Side chain replacements in a minibinder against MqsA

MqsA is the antitoxin of the MqsR–MqsA toxin–antitoxin pair of Escherichia coli. The site considered here combined a helix bearing both hydrophobic and charged side chains, the strands beside it, and loops that included the amino terminus.

The target sequence was: MKCPVCHQGEMVSGIKDIPYTFRGRKTVLKGIHGLYCVHCEESIMNKEESDAFMAQVKAFRASVNAETVAPEFIVKVRKKLSLTQKEASEIFGGGVNAFSRYEKGNAQPHPSTIKLLRVLDKHPELLNEIR

The starting minibinder, 68 residues with a helix and four strands, was: NPFDAELEIIRKMRAGEDEVYIEVYDDDGDLLIFEATKRRDPDILFARVTVYDEDGNPIKLLLLVGEQ

Co-folded model of the target and the binder:
């Protein structure tokens, strides 16, 4: 069939790898089935193909979220622990301005720090074991 | 749920709606927005779907809705 967007290319059954970005993290979603225009990169998917594509999107978003944390969560946990940004940077590392950058959304903590913050959110008394 | 949003778009466009807007929160509470407009060319019904997050990074595709 002729491409319904550009009207210049034919739609051809195929498999493409599609770049995707979420929260500044990039990936290439592999093996995406559909009809692809030979002229303009437009894609047509039926529901089953779109569900498979969105399943890969969902999986990547989940993997990014497992490695990252919202700035608001970092603020919440720091305040729950009664720490200044300076004290938090000294305890958890990352440099003297680390928590300022985390809480502005300008950097993510190391994955181990994220995991520790999640534990301390649930068990703030454990701070005494690491300070 | 993203899978429910695509099904909803198909259902609404088959029922006669020309535009569909859906906000979906994933399991982590992060927003996905589905914007869809009906397109026919010439006997095939498509949804021109844009999917983007709160950062505005779009995915665009045509979702097959049906045939005339």
């Amino acid at each position: 069939m002729k491409c319904p967007v550009c009207h210049q290319g034919e739609m051809v059954s195929g498999i493409k790898d599609i770049p995707y970005t979420f929260r500044g993290r990039k990936t290439v979603l592999k093996g995406i089935h559909g009809l692809y225009c030979v002229h303009c990169e437009e894609s047509i998917m039926n529901k089953e193909e779109s569900d498979a594509f969105m399943a890969q999107v969902k999986a990547f978003r989940a993997s990014v979220n497992a490695e990252t944390v919202a700035p608001e969560f970092i603020v919440k946990v720091r305040k729950k622990l009664s720490l200044t940004q300076k004290e938090a940077s000294e305890i958890f590392g990352g440099g003297v301005n680390a928590f300022s950058r985390y809480e502005k959304g300008n950097a993510q903590p190391h994955p181990s720090t994220i995991k520790l913050l999640r534990v301390l959110d649930k068990h703030p008394e454990l701070l005494n074991e690491i300070r | 749920n993203p899978f429910d949003a695509e099904l909803e778009i198909i259902r609404k466009m088959r029922a006669g709606e020309d535009e569909v807007y859906i906000e979906v929160y994933d399991d982590d509470g992060d927003l996905l927005i589905f914007e869809a407009t009906k397109r026919r060319d010439p006997d095939i019904l498509f949804a021109r779907v844009t999917v983007y997050d709160e950062d505005g990074n779009p995915i665009k595709l045509l979702l097959l809705v049906g045939e005339q």

All structures and binding outcomes below came from a structure prediction model, and none was measured experimentally. Each mutant was made from the best design so far, called the baseline, and compared with it. Replacements always refer to the binder.

The first mutant was Glu6Leu/Leu31Phe. Glu6, in the binder's helix, lay against target Ser50 and hydrogen bonded to it, close to the like charge of target Asp51. Leu31, in the second strand, only grazed target Arg61. The calculation disfavored the pair. No reliable pose emerged, so the loss could not be traced to either replacement.

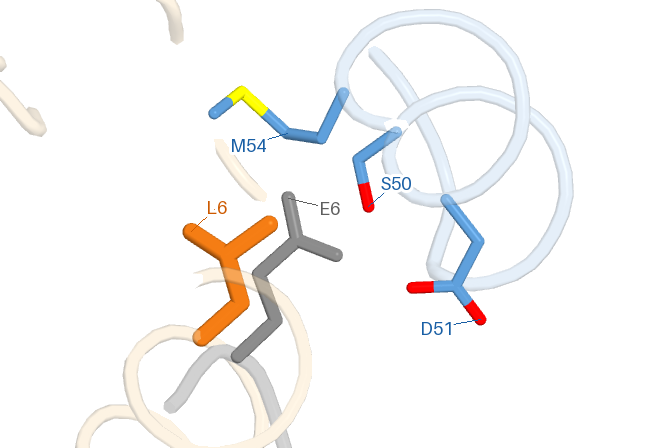
Glu6Leu is shown with the old side chain in gray, the new one in orange, and target Ser50, Asp51 and Met54 in blue. Throughout, dashed lines are the polar contacts of just the one model drawn; the text goes by what most predictions agree on, which may be fewer bonds.

Glu6Leu/Leu7Ser/Leu45Tyr combined the same change beside target Ser50 with replacements of Leu7, which rested on target Lys47, and Leu45, which had no consistent partner. This mutant was less likely to bind, by the model, and its placement was uncertain. Serine may have been too short to engage the lysine, although its effect was not isolated.

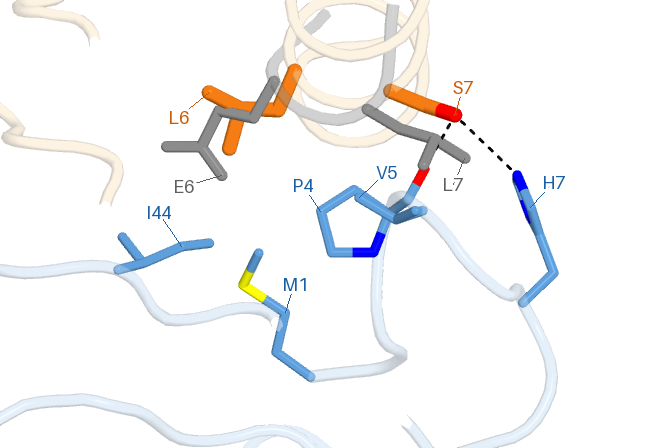
Glu6Leu and Leu7Ser are shown with target Met1, Pro4, Val5, His7 and Ile44, the old binder overlaid on the new pose.

Leu63Ile altered a fourth-strand residue in light contact with target Met45, Asn46, Lys47 and Ser50. The modelled interface deteriorated, leaving no dependable pose. The flanking binder residues, Leu62 and Leu64, had paired their backbones with a target strand, and moving the side chain's branch nearer the backbone may have disturbed that fit.

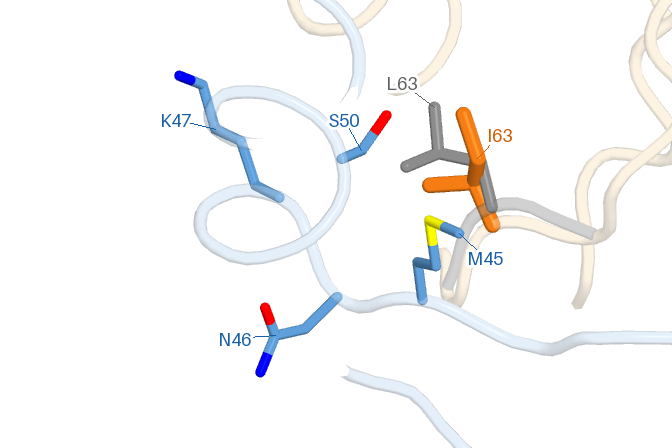
Leu63Ile is shown with target Met45, Asn46, Lys47 and Ser50.

In Phe3Asn/Asp30Tyr, the original phenylalanine covered Asp51, Met54 and Ala55 on the target helix. Asp30 touched target Phe22, formed a salt bridge with target Arg23 and hydrogen bonded to target Asn65. The mutant was disfavored by the calculation, which could not place it with confidence. Trading a broad ring for a small amide plausibly cost hydrophobic contact, but the loss of the aspartate could also have mattered.

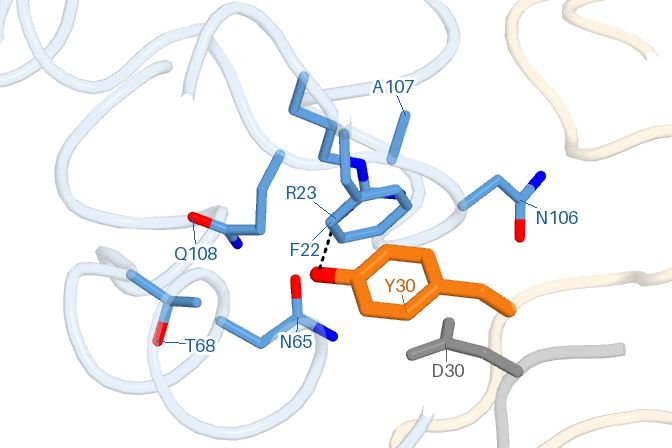
Asp30Tyr is shown among target residues including Phe22, Arg23 and Asn65.

Pro2Val/Glu6Leu/Leu7Asp lay wholly in the binder's helix, where Pro2 brushed target Met54, Glu6 bonded to target Ser50 and Leu7 leaned on target Lys47. The modelled interface improved greatly, and this mutant became the baseline. Val2 now sat against target Met54, Leu6 against target Lys47 and Ser50, and Asp7 formed a salt bridge with that lysine. Better packing and the removal of a negative charge near target Asp51 were plausible reasons. Yet Glu6Leu had also appeared in two disfavored mutants, so any benefit from it seemed to depend on the accompanying replacements.

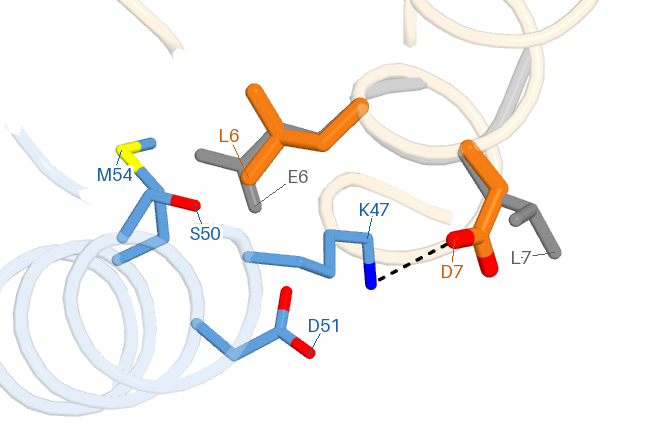
Glu6Leu and Leu7Asp are shown with target Lys47, Ser50, Asp51 and Met54.

Asp7Gln/Leu32Glu replaced the aspartate paired with target Lys47 and a second-strand leucine lying against target Arg61. By the model, binding became far less likely, and no trustworthy pose remained. An arginine offers a hydrocarbon stem as well as a charge, and glutamate may have covered that stem less well than leucine.

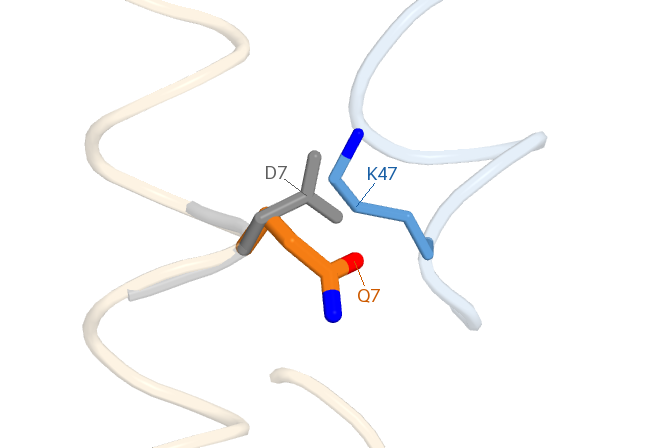
Asp7Gln is shown with target Lys47, the old binder overlaid on the new pose.

Leu32Glu/Arg39Phe again changed the leucine on target Arg61, together with Arg39, which hydrogen bonded to the backbone of target Pro4. The calculation strongly disfavored it. Both new side chains made only glancing contact, and binder Asp26 switched its salt bridge from target Arg61 to Lys58. Two large losses now shared Leu32Glu, suggesting that this position needed nonpolar packing, though the replacement was never tested alone.

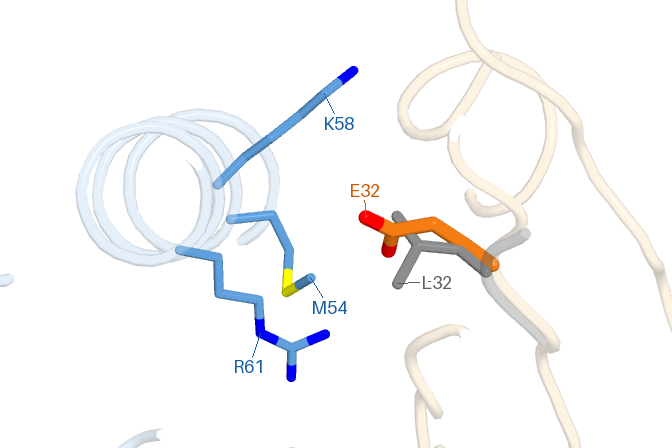
Leu32Glu is shown with target Met54, Lys58 and Arg61, the old binder overlaid on the new pose.

Ile59Val/Leu61Lys/Gly66Pro changed the fourth strand. Ile59 contacted target Tyr20, Phe53 and Val57, Leu61 contacted target Met45, and Gly66 had no lasting contact. The modelled interface deteriorated sharply, and the binder's position became uncertain. Each replacement offered a possible cause: valine supplies less surface, lysine brings charge to a hydrophobic patch, and proline fits poorly in a strand.

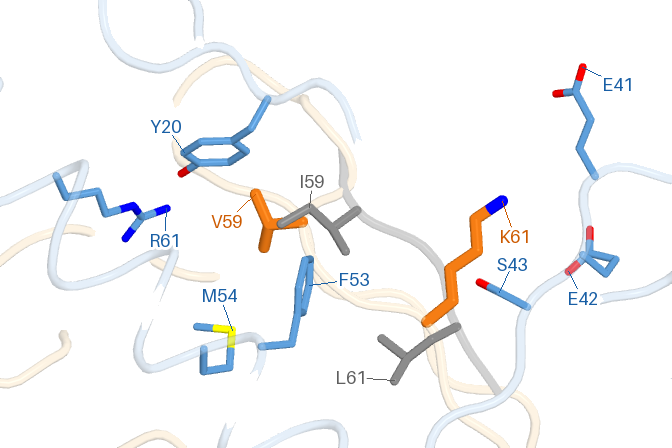
Ile59Val and Leu61Lys are shown among target residues including Tyr20, Glu42, Phe53 and Met54.

Asp26Tyr/Ile59Trp exchanged the aspartate that paired with target Arg61 and the isoleucine among target Tyr20, Phe53 and Val57. The result was much less likely to bind, by the model. Tyr26 touched the arginine without a salt bridge, while Trp59 met target Tyr20, Phe53 and Met54, and binder Leu61 shifted from target Met45 to Phe53. The missing charge pair, crowding by tryptophan, or both may have been responsible.

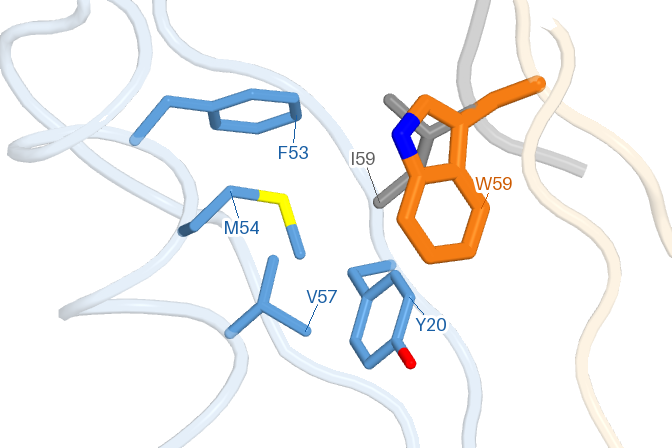
Ile59Trp is shown with target Tyr20, Phe53, Met54 and Val57.

Next came Asp28Asn/Asp30Tyr/Lys60Asn. Both aspartates hydrogen bonded to target Asn65, Asp30 also engaged target Phe22 and Arg23, and Lys60 skimmed target Ser43. The calculation disfavored this combination. Asn28 bonded to target Arg118, and Tyr30 spread across target Phe22, Arg23, Val69 and Ala70. These additions apparently did not repay the lost salt bridge to target Arg23 and other lost contacts, including that of binder Ile59 with target Val57.

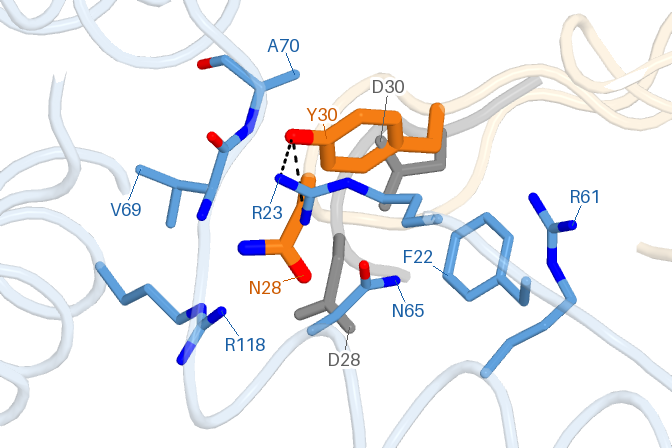
Asp30Tyr and Asp28Asn are shown with target residues including Arg23, Asn65, Val69 and Arg118, the old binder overlaid on the new pose.

In Asp41Gln/Val51Tyr/Asp55Glu, Asp41 had rested on target Pro4, while Val51 lightly touched target Met54 and Asp55 lightly touched target Phe22 and Arg23. A large deterioration of the modelled interface followed. Gln41 bonded to the backbone of target Lys2, Tyr51 reached target Tyr20, Met54 and Val57, and Glu55 formed a salt bridge with target Arg23. Binder Asp28, Asp30 and Arg39 gave up some interactions, but the contacts did not explain so large a decline.

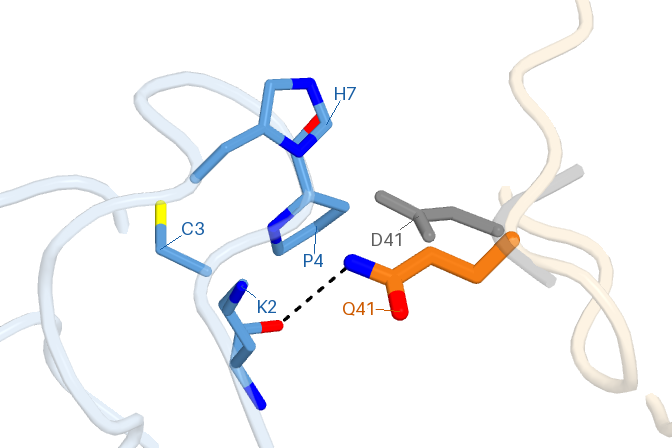
Asp41Gln is shown with target Lys2, Cys3, Pro4 and His7.

Leu61Phe changed only the fourth-strand leucine that lay on target Met45. It was favored by the calculation and carried forward into the baseline. Phe61 kept that contact and also reached target Ser50 and Phe53. Elsewhere, binder Val51 settled against target Met54, and binder Asn57 bonded to the backbone of target Thr21. The larger ring probably filled the hydrophobic space between the target's strand and helix more completely.

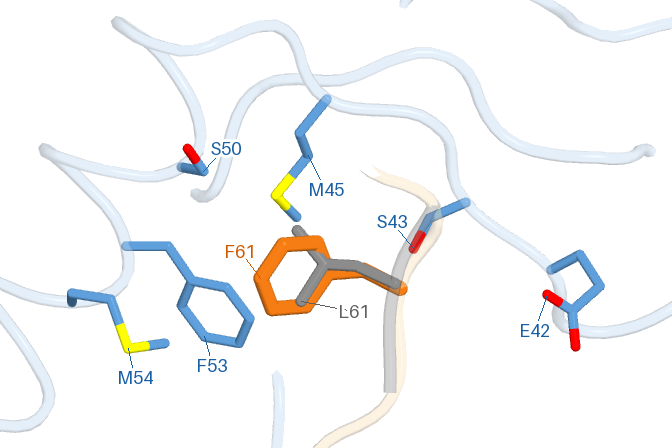
Leu61Phe is shown among target residues including Met45, Ser50 and Phe53.

Asp7Leu restored the starting residue in place of the aspartate paired with target Lys47. The modelled interface was essentially unchanged, and the baseline kept Asp7. Leucine still lay along the lysine, which suggested that the salt bridge was dispensable and probably not the main source of the earlier gain in the helix.

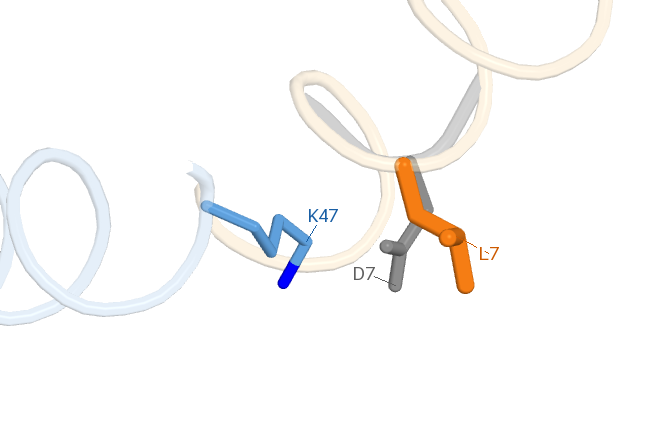
Asp7Leu is shown with target Lys47.

Val2Ile/Phe3Tyr/Val49Ile enlarged three side chains. Val2 touched target Met54, Phe3 touched target Asp51, Met54 and Ala55, and Val49 had no regular partner. The calculation was indifferent, and the baseline stood. Ile2 retained the methionine contact, Tyr3 kept only the aspartate and alanine, and Ile49 remained uninvolved. These positions seemed to tolerate conservative changes.

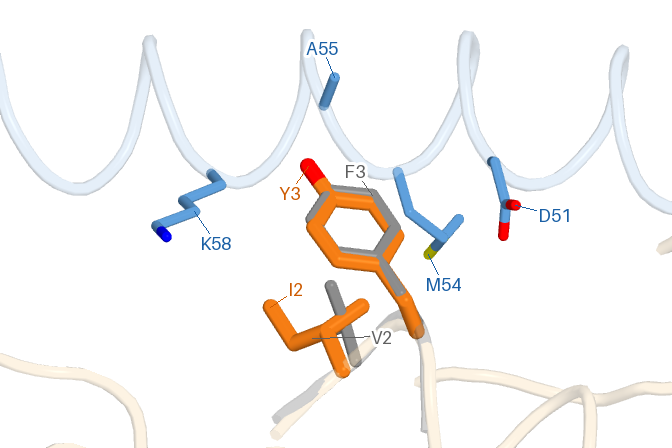
Phe3Tyr and Val2Ile are shown with target Asp51, Met54, Ala55 and Lys58.

Asp30Asn/Leu31Phe/Ile44Tyr involved the aspartate beside target Phe22, Arg23 and Asn65, a leucine with a backbone hydrogen bond to target Arg61, and the binder's Ile44, which lay on target Met1. The mutant was about as likely to bind, by the model, and was not retained. Asn30 lost the salt bridge but kept its other partners and gained a backbone hydrogen bond to target Arg61. Phe31 and Tyr44 preserved their predecessors' contacts. Size and hydrogen bonding may therefore have mattered more than charge at position 30.

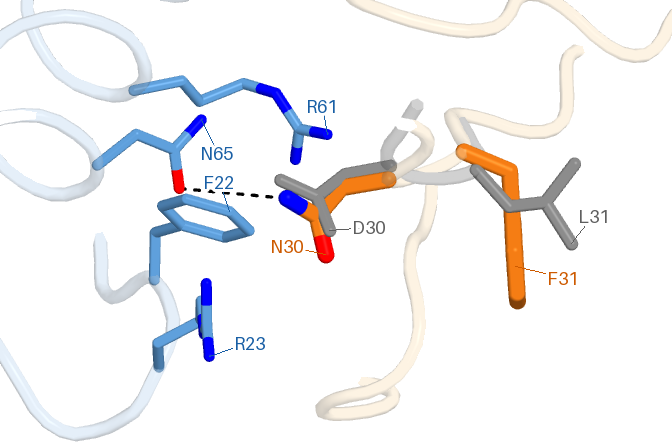
Asp30Asn and Leu31Phe are shown with target Phe22, Arg23, Arg61 and Asn65.

Ile44Leu swapped the third-strand residue on target Met1 for its isomer. The calculation neither favored nor disfavored it, so the baseline stayed. Leu44 touched the same methionine, whose flexible side chain presumably accommodated either shape.

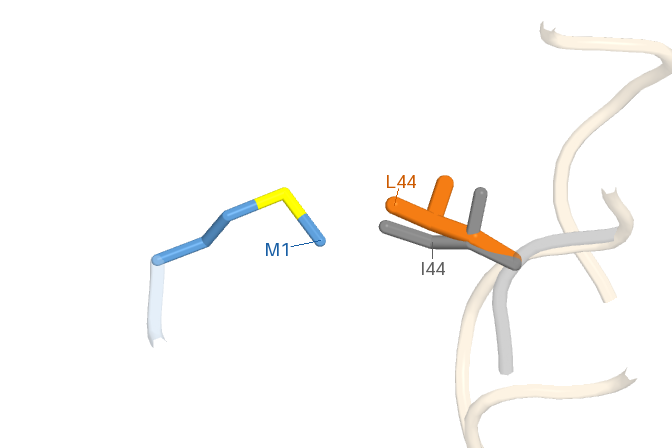
Ile44Leu is shown with target Met1, the old binder overlaid on the new pose.

Val2Pro/Phe3Tyr/Arg48Ser altered the two helix residues on target Met54, along with Arg48, which formed a salt bridge with target Glu42. The modelled interface held about level, and the baseline was kept. Pro2 contacted the methionine, Tyr3 lay on target Asp51 and Ala55, and Ser48 made no persistent contact. The lost salt bridge appeared to contribute little, unless the other changes masked its absence.

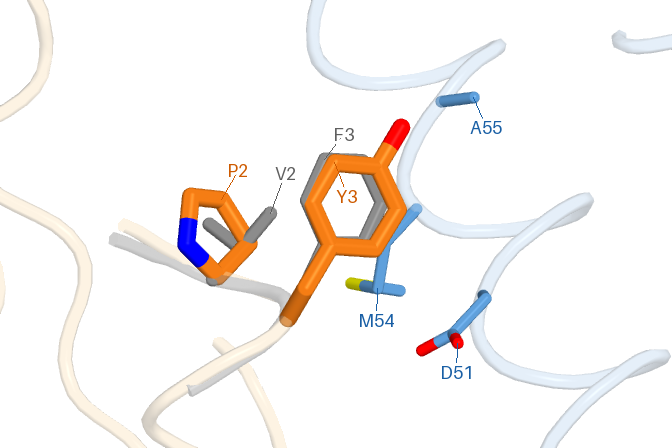
Phe3Tyr and Val2Pro are shown with target Asp51, Met54 and Ala55.

Arg39Ile/Ile44Tyr replaced the arginine bonded to the backbone of target Pro4 and the isoleucine on target Met1. The modelled interface improved, and both replacements entered the baseline. Ile39 only grazed the proline, while Tyr44 stayed on the methionine. Binder Phe46 regained target Met1 and binder Leu62 reached target Val5, although binder Asp41 left target Pro4. Closer hydrophobic packing around the target's amino terminus was a possible reason. Tyr44 had earlier appeared in a neutral mutant, but neither replacement was tested alone.

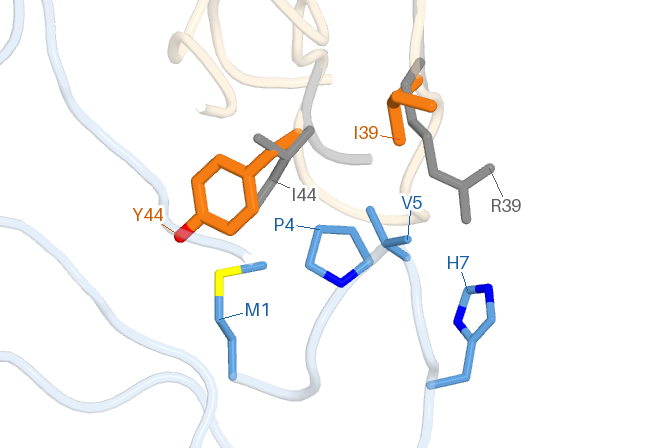
Arg39Ile and Ile44Tyr are shown with target Met1, Pro4, Val5 and His7.

This last mutant was the best design overall, differing from the start by Pro2Val/Glu6Leu/Leu7Asp/Arg39Ile/Ile44Tyr/Leu61Phe. Its interface was predicted with confidence, and by the model it was far more likely to bind than the starting design.

Its sequence was: NVFDALDEIIRKMRAGEDEVYIEVYDDDGDLLIFEATKIRDPDYLFARVTVYDEDGNPIKFLLLVGEQ

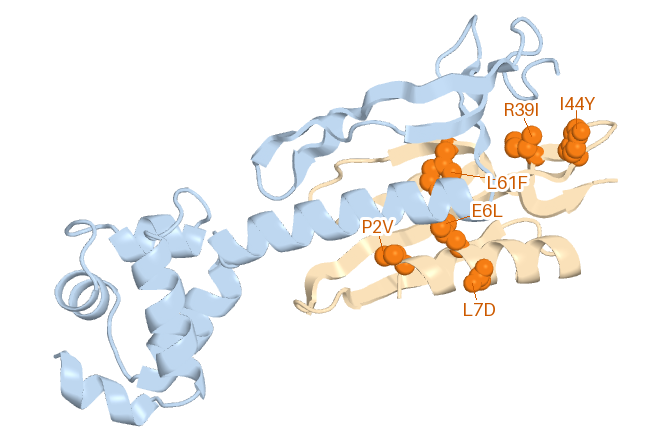
The whole final complex is shown with the target in pale blue, the binder in pale orange, and side chains that differ from the start as orange spheres.

Taken together, the predictions favored a binder that paired a strand with the target and surrounded it with well-fitted hydrophobic side chains. The backbones of binder Leu62 and Leu64 supplied the pairing, along target Ser43 and Met45. Phenylalanine at binder position 61, against target Met45, Ser50 and Phe53, was the one gain isolated by a single replacement. Binder Ile59 covered target Tyr20, Phe53 and Val57, and joined binder Val2, Phe3, Phe34 and Val51 around target Met54. In the binder's helix, the favored designs had an aromatic ring at position 3, leucine at 6, and either aspartate or leucine at 7 beside target Lys47. Near the target's amino terminus, the model preferred isoleucine at binder position 39 together with tyrosine at 44.

At the polar edge, the predictions favored keeping binder Leu32 and Asp26 on target Arg61, and small hydrogen-bonding side chains at binder positions 28 and 30 near target Asn65. The salt bridges from binder positions 7, 30 and 48 each appeared expendable. The calculation disfavored isoleucine at binder position 63 on its own. The other choices to avoid, inferred only from combined replacements, were glutamate at 32, lysine at 61, tyrosine at 26 or 30, asparagine at 3, and either valine or tryptophan in place of Ile59.